Nanobody substitutions against an Acinetobacter PRC-barrel protein

The target is a PRC-barrel domain-containing protein from Acinetobacter: MAKFRHHELQQHAEVFTANGVHLGQIEQFLDLDRIQLSQDAEGKAHLIPLSWVGDICEQRIILIKNLQEVQETWIEIPQ

The starting nanobody, numbered sequentially along its chain, is: QVQLVESGGGVVQPGRSLRLSCAASGFTGSFSIMGWYRQAPGKQRELVASIVERNGGTNYADSVKGRFTISRDNSKNTMYLQMNSLKPEDTAVYYCAKIVLSSSGVYYLYWGQGTQVTVSS

A model of the two together, with the target as the first chain:
């Protein structure tokens, strides 16, 4: 019998940086490496890797990266 | 009952191969992604490879492209990671992971217990 860990996360769960900045909601998982975030105030959608996720609860995730680190490397989805 | 069972780790010399397996049972849902992460001592966990159940799409870390291959056997609900041309920097605990979107709109994120891969001369 194998042991495993799991987390439950609502669709549209809120996403925060390590320094507490709200980035939006989870729109969908495209793959294990790419979480699509909801559009920001400029109407742009971004992808972040699941590996950035630190804390998880049903309604939110907290990333291991600060806002600056996120904005330097996240991927904008062409619309 | 939901189960996620990893196997295939070990100690090998550089240049050799290993094949990791992840058997998944009891999972249901309209959307599923499986894959492998690894974590070396003192380092952050990194994605190695992933595969999307619906369309078979794969993704690989740059450090393993051309050497590692992820695949699935849908008839057995088993995912494999073929690791060829292993290098000392591949030494890590390898974790099977799975994401399922349930019909009730809840994402279930599962992680295995890990299997050790050690590449040393």
């Amino acid at each position: 019998m194998a042991k495993f860990r799991h987390h439950e996360l609502q669709q549209h769960a809120e996403v925060f940086t390590a320094n507490g900045v709200h980035l939006g909601q989870i729109e969908q998982f495209l793959d294990l490496d790419r979480i699509q975030l909801s559009q920001d105030a400029e109407g742009k959608a971004h992808l972040i890797p699941l590996s950035w996720v630190g804390d998880i609860c049903e309604q939110r995730i907290i990333l291991i990266k600060n806002l600056q680190e996120v904005q330097e490397t996240w991927i904008e989805i062409p619309q | 009952q939901v189960q996620l069972v990893e196997s295939g780790g070990g100690v090998v010399q550089p240049g050799r191969s290993l094949r990791l397996s992840c058997a998944a049972s009891g999972f249901t849902g309209s959307f599923s992604i499986m894959g492998w992460y690894r974590q070396a001592p003192g380092k952050q966990r990194e994605l190695v490879a992933s595969i999307v159940e619906r369309n078979g799409g794969t993704n690989y870390a740059d450090s393993v492209k051309g050497r590692f291959t992820i695949s699935r056997d849908n008839s057995k609900n088993t995912m494999y990671l073929q690791m060829n041309s292993l290098k000392p920097e591949d030494t890590a605990v390898y974790y099977c992971a799975k994401i399922v979107l349930s019909s009730s709109g809840v994402y279930y994120l599962y992680w295995g217990q890990g299997t050790q891969v050690t590449v040393s001369s």

None of these binders has been made or assayed, so every structure and outcome is a computed prediction.

What happens when L109Y puts an aromatic ring into the binder's CDR3?

Prediction: The mutant is level by the score with the parent, the best design so far, which stays in place. Leu109 makes a backbone hydrogen bond with target His7 and rests against target Leu9. Tyrosine only grazes the target, and binder Trp111 loses its backbone bond to target Arg5. These losses do not explain the tie.

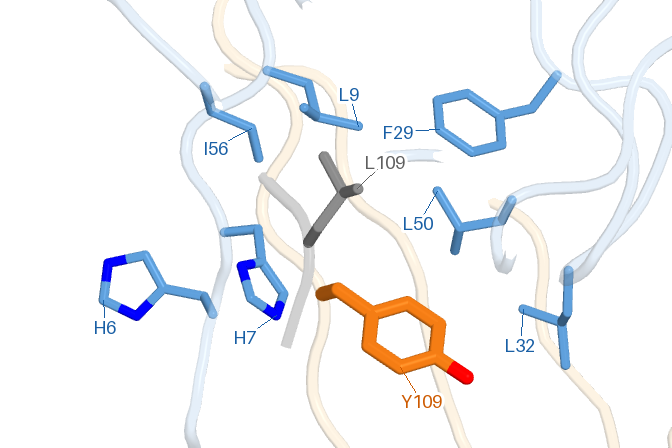
L109Y is shown near target His7, Leu9 and Leu50, with the old side chain gray, the new one orange and target residues blue. The close-ups each come from a single predicted structure, whose polar contacts are dashed; the text goes by what most predictions agree on, which may be fewer bonds.

How does A97H + G105S, a pair of CDR3 substitutions, fare?

Prediction: It is inferior by the score. In the parent, Ala97 brushes target Leu32 and Gly105 shares a backbone hydrogen bond with target Gln11. The mutant cannot be placed reliably on the target. Histidine may be too bulky and polar beside Leu32, but neither substitution is tested alone.

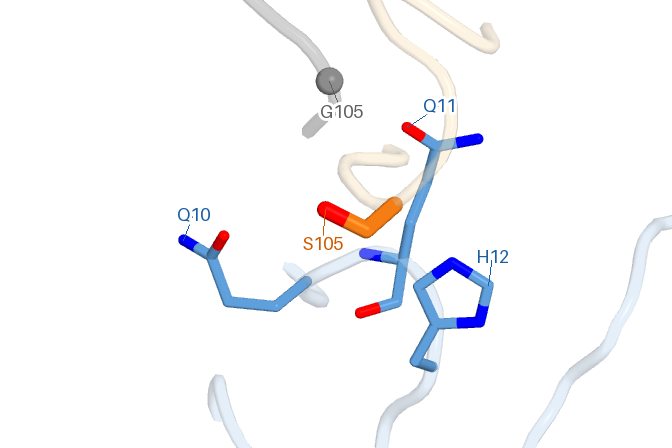
G105S is overlaid on the parent's pose beside target Gln10, Gln11 and His12.

What about G57N + L101F + G105E, spanning CDR2 and CDR3?

Prediction: By the score this mutant is inferior, and its binding mode is uncertain. Binder Gly57 has no consistent contact, while Leu101 and Gly105 both meet target Gln11. A ring and a negative charge may crowd that spot, though their effects cannot be separated.

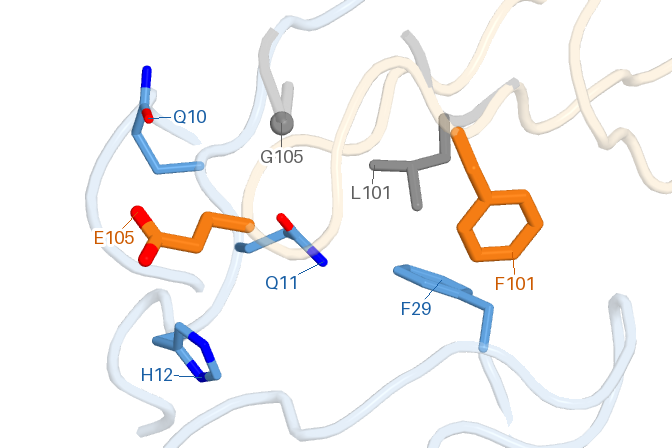
G105E and L101F are overlaid on the parent's pose near target Gln11, His12 and Phe29.

What does L101N do on its own?

Prediction: The result is inferior by the score. Binder Leu101 lies against target Gln11, and with asparagine no dependable complex emerges. The two side chains branch similarly, so the loss of nonpolar surface is a plausible cause.

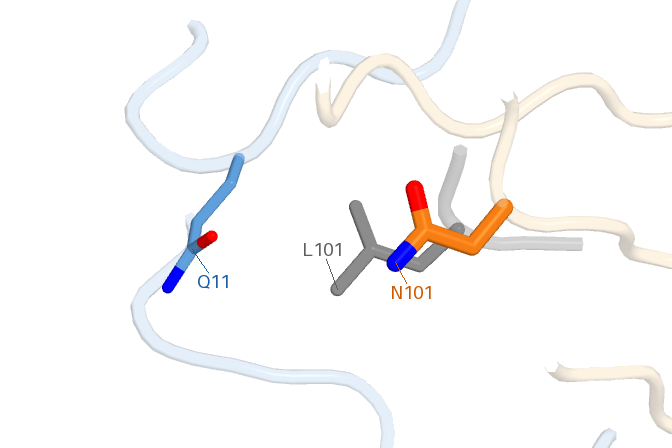
L101N is shown beside target Gln11.

How is a positive charge in CDR3 received, as in L109R?

Prediction: Arginine is inferior by the score and leaves the binder's placement unresolved. Leu109 touches the nonpolar target Leu9. Since tyrosine is tolerated here, charge seems a likelier problem than size alone.

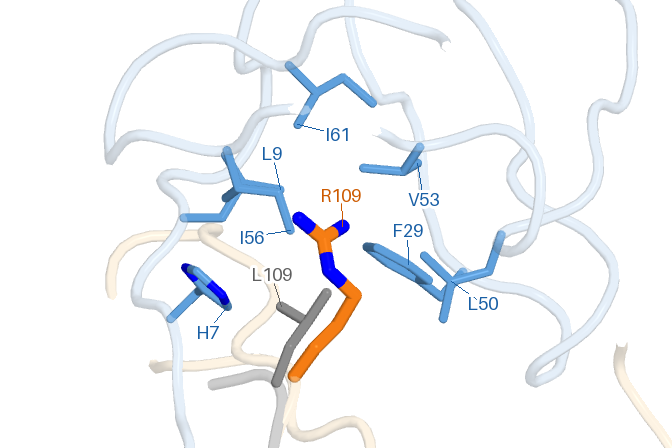
L109R is overlaid on the parent's pose among target His7, Leu9, Phe29 and Leu50.

Where does G105A + Y110L, both in CDR3, rank?

Prediction: It is superior by the score and becomes the parent. Binder Ala105 keeps the backbone bond to target Gln11. Binder Tyr110 touches target Phe4 and His6, whereas leucine keeps only His6. The contacts do not explain the gain, though alanine may steady the loop by restricting a backbone that glycine leaves flexible.

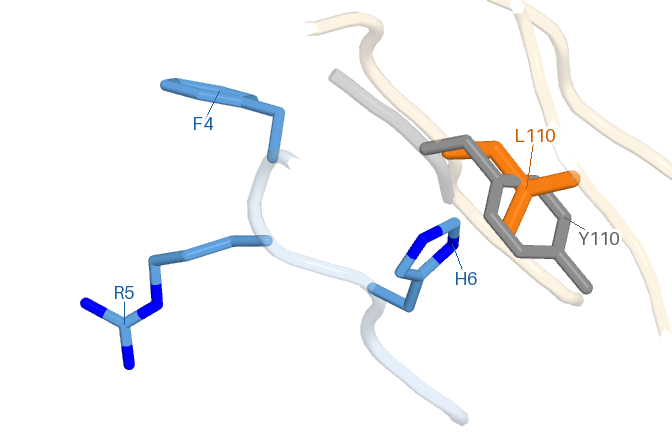
Y110L is shown with target Phe4, Arg5 and His6.

What follows from V52I + A97D, in CDR2 and CDR3?

Prediction: The mutant is far inferior by the score, with no trustworthy pose. In the parent, Val52 skims target Leu30 and Ala97 sits against target Leu32. Isoleucine adds only a carbon, so the stronger suspect is aspartate, whose charge is costly to bury against a leucine.

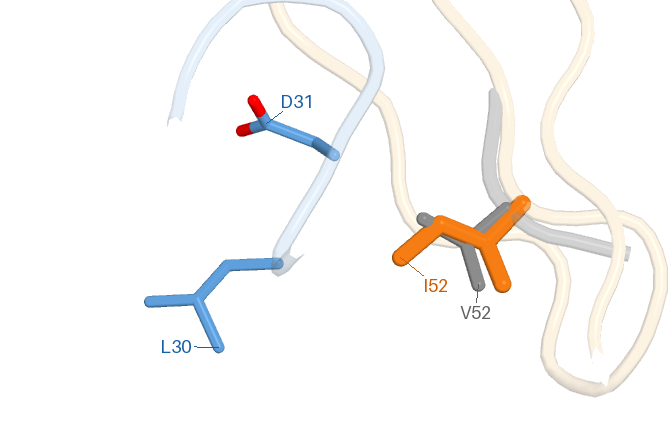
V52I is overlaid on the parent's pose near target Leu30 and Asp31.

How does CDR3 respond to I99F + Y107R?

Prediction: This pair is far inferior by the score. Binder Ile99 and Tyr107 both press on target Phe29, with Ile99 also reaching target Leu32 and Tyr107 target Leu9 and Gln11. The mutant's contacts cannot be assigned. Extra bulk at 99 or a charge replacing the ring at 107 could each disrupt this largely nonpolar cluster.

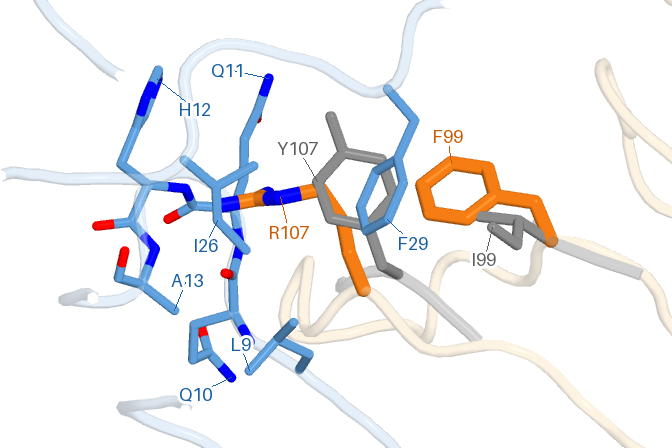
Y107R and I99F are overlaid on the parent's pose near target Leu9, Gln11 and Phe29.

What if F31N exchanges a CDR1 ring for a small amide?

Prediction: The mutant is superior by the score and is carried forward. Binder Phe31 leans on target Phe29, while asparagine has no lasting contact. Elsewhere, binder Gln113 gains a hydrogen bond to the backbone of target Lys3. The local contacts do not account for the improvement, which may reflect a small shift in how the binder sits.

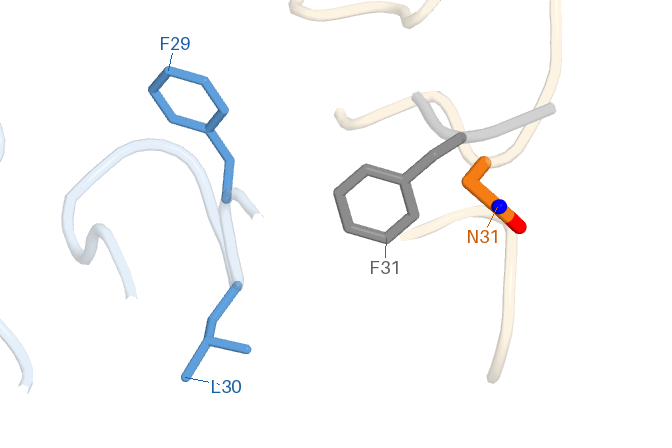
F31N is shown beside target Phe29 and Leu30.

What is the effect of shortening a CDR3 side chain with I99A?

Prediction: Alanine is far inferior by the score, and no clear binding mode remains. Binder Ile99 bridges target Phe29 and Leu32, a span that a methyl group probably cannot fill. As a lone substitution, this is direct evidence that the position matters to the prediction.

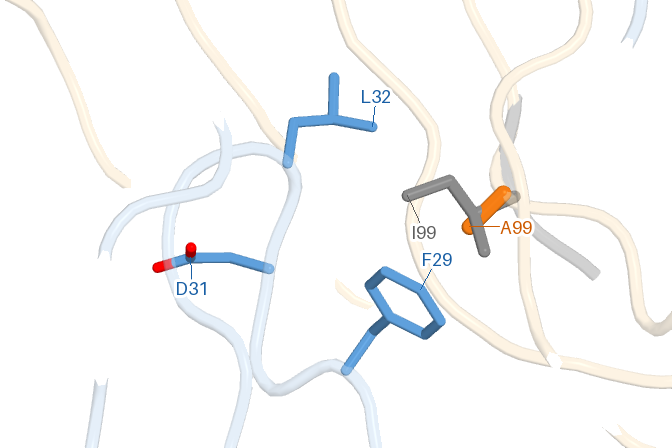
I99A is overlaid on the parent's pose near target Phe29, Asp31 and Leu32.

How does A105G + L110Y, which restores the starting CDR3, compare?

Prediction: It is far inferior by the score. Binder residue 105 still bonds to the backbone of target Gln11, and residue 110 still meets target His6. The losses lie in the framework, where Gln3 leaves target Phe4 and Gln113 gives up its bond to target Lys3. The loop may influence how the target's N-terminal stretch is held.

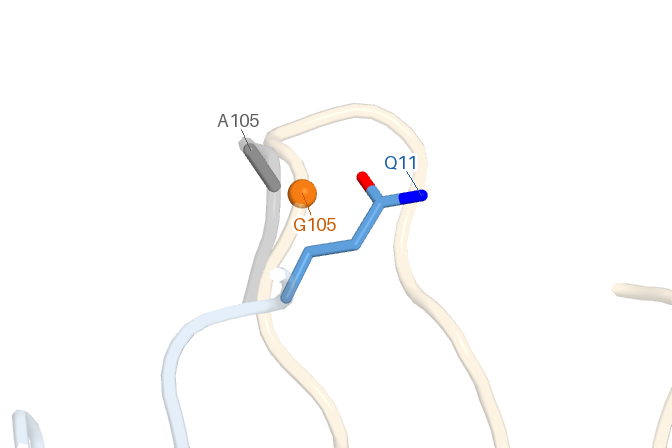
A105G is shown next to target Gln11.

What comes of changing two CDR3 neighbours with V106F + Y107H?

Prediction: By the score the mutant is far inferior, and its pose is unreliable. Binder Val106 contacts target Glu8, and Tyr107 lies across target Leu9, Gln11 and Phe29. The smaller, more polar histidine may cover that surface poorly, although phenylalanine at 106 could also contribute.

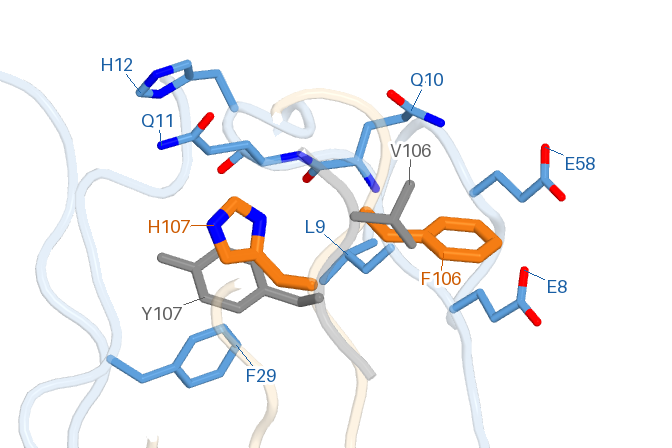
Y107H and V106F are overlaid on the parent's pose near target Glu8, Leu9, Gln11 and Phe29.

And L110Y alone, with Ala105 left in place?

Prediction: Tyrosine is inferior by the score. Contact with target His6 persists, but binder Gln3 and Gln113 no longer rest on target Phe4 and Lys3, respectively. The drop is smaller than for A105G + L110Y, suggesting that Ala105 and Leu110 each help in this parent.

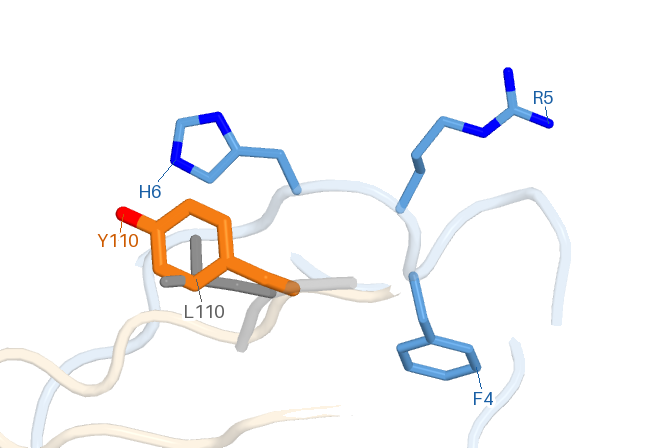
L110Y is shown with target Phe4, Arg5 and His6.

What does I33K + G35V + L110H do across CDR1 and CDR3?

Prediction: The combination is far inferior by the score and yields no credible complex. In the parent, Ile33 contacts target Phe29, Asp31 and Leu32, Gly35 just reaches target Leu32, and Leu110 meets target His6. Lysine might pair with Asp31 but would bring charge to a mostly nonpolar patch, and valine may lack room. The blame cannot be assigned to one substitution.

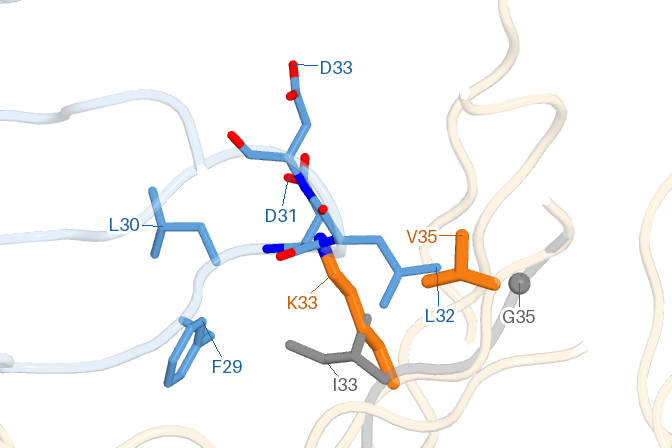
I33K and G35V are overlaid on the parent's pose along target Phe29 to Asp33.

How does N31F + I33A + L110Y, in the same two loops, turn out?

Prediction: This mutant is superior by the score and becomes the parent. Unlike asparagine, binder Phe31 settles against target Phe29 and Leu30. Ala33 gives up target Phe29 but keeps Asp31 and Leu32, and Tyr110 retains target His6. Binder Tyr107 gains a hydrogen bond to the backbone of target Phe29, while framework Tyr37 moves its hydrogen bond from the backbone of target Leu32 to Asp33 and picks up target Leu50. Binder Gln3 and Leu47 lose target Phe4 and Leu32, respectively.

Phe31 and Tyr110 are each the poorer choice in earlier comparisons, so the smaller residue at 33 may let the binder reseat. That remains an inference, since I33A is not tested alone.

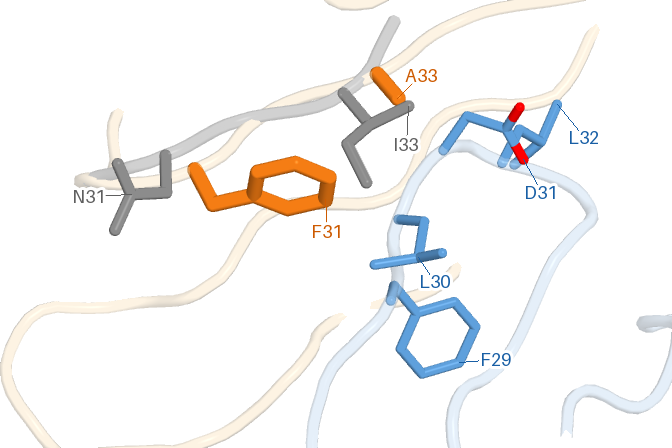
I33A and N31F are shown with target Phe29, Leu30, Asp31 and Leu32.

What results from F31S + G35D + S50F, in CDR1 and CDR2?

Prediction: It is far inferior by the score, with no settled placement. Serine removes the ring that meets target Phe29 and Leu30. Binder Gly35 and Ser50 both lie at the edge of target Leu32, where larger residues may clash, and the new aspartate could be repelled by target Asp31 and Asp33.

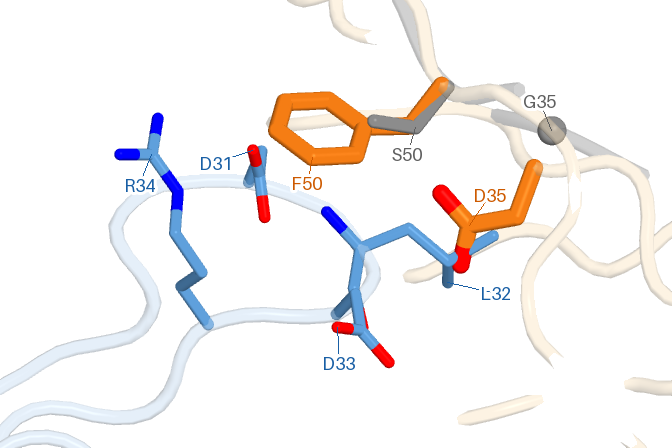
S50F and G35D are overlaid on the parent's pose along target Asp31 to Arg34.

How does L101K, a long charged side chain in CDR3, perform?

Prediction: Lysine is inferior by the score. It forms a hydrogen bond with target Gln11 in place of leucine's packing. Such a bond competes with water and may not repay the lost nonpolar contact, which fits the result for L101N.

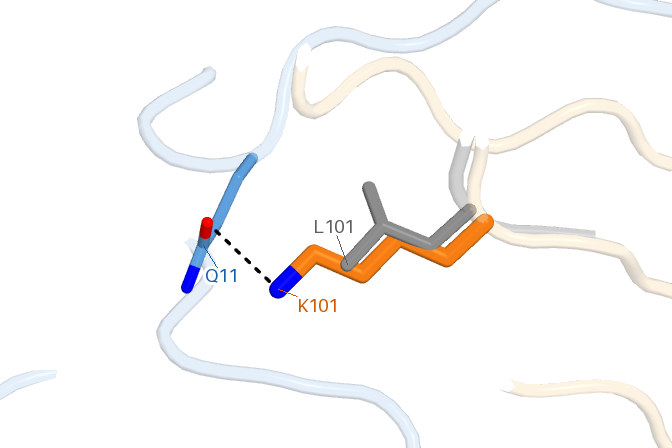
L101K is shown beside target Gln11.

What about N59K + L101N + Y108L, across CDR2 and CDR3?

Prediction: The mutant ranks as far inferior by the score, and its contacts are indeterminate. In the parent, Asn59 hydrogen bonds to target Asp31, Leu101 meets target Gln11, and Tyr108 meets target Glu8. L101N is unfavorable alone in an earlier parent, and any attraction between lysine and Asp31 appears insufficient to compensate.

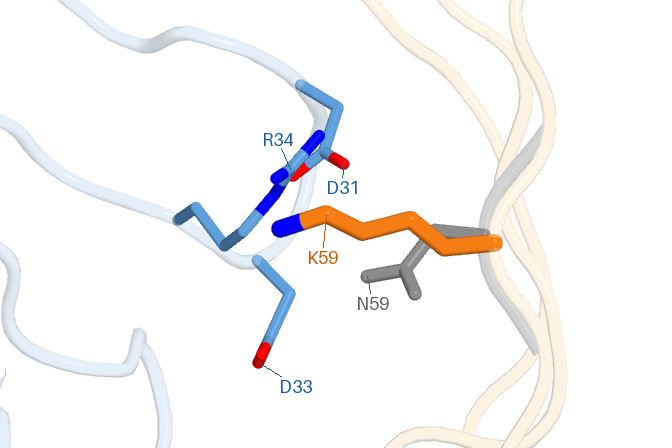
N59K is overlaid on the parent's pose near target Asp31, Asp33 and Arg34.

What happens when Y108G removes a CDR3 side chain entirely?

Prediction: The two designs are about equal by the score, and the parent is kept. Binder Tyr108 rests on target Glu8, whereas glycine only brushes target His7. The ring apparently contributes little, so a visible contact need not be an important one.

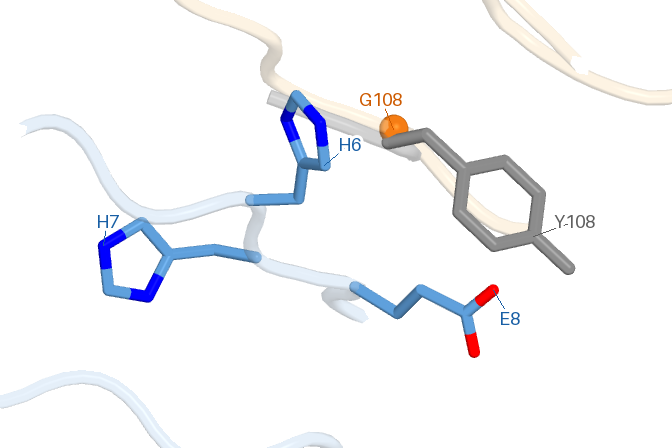
Y108G is shown with target His6, His7 and Glu8.

The best design overall comes from N31F + I33A + L110Y. Because positions 31 and 110 return to their starting residues, it differs from the start only by I33A + G105A. It is far superior to the start by the score, and its interface is predicted with confidence.

Its sequence is: QVQLVESGGGVVQPGRSLRLSCAASGFTGSFSAMGWYRQAPGKQRELVASIVERNGGTNYADSVKGRFTISRDNSKNTMYLQMNSLKPEDTAVYYCAKIVLSSSAVYYLYWGQGTQVTVSS

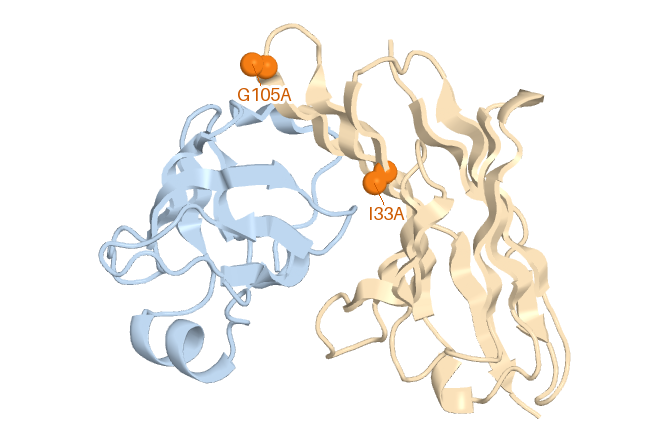
The whole final complex shows the target in pale blue and the binder in pale orange, with the side chains of I33A and G105A as orange spheres.

The predictions favor a binder that holds two parts of this target. Along the target's stretch from Arg5 to Gln11, binder Ala105, Tyr107, Leu109 and Trp111 make backbone hydrogen bonds. Alanine appears preferable to glycine at 105, and leucine outranks asparagine and lysine at 101. Position 109 accepts leucine or tyrosine but disfavors arginine. The side chain at 108 is dispensable, and either leucine or tyrosine at 110 can appear in an improved design.

Around target Phe29 to Asp33, the predictions favor closely fitted nonpolar side chains: isoleucine at binder position 99, tyrosine at 107, and a small alanine at 33 together with phenylalanine at 31. Binder Tyr37 and Asn59 add hydrogen bonds to target Asp33 and Asp31. Shrinking Ile99 to alanine is the clearest thing to avoid. Replacing Tyr107, or adding bulk or charge at binder positions 33, 35, 50 and 97, also accompanies poorer predicted binding, though that evidence comes only from combined substitutions.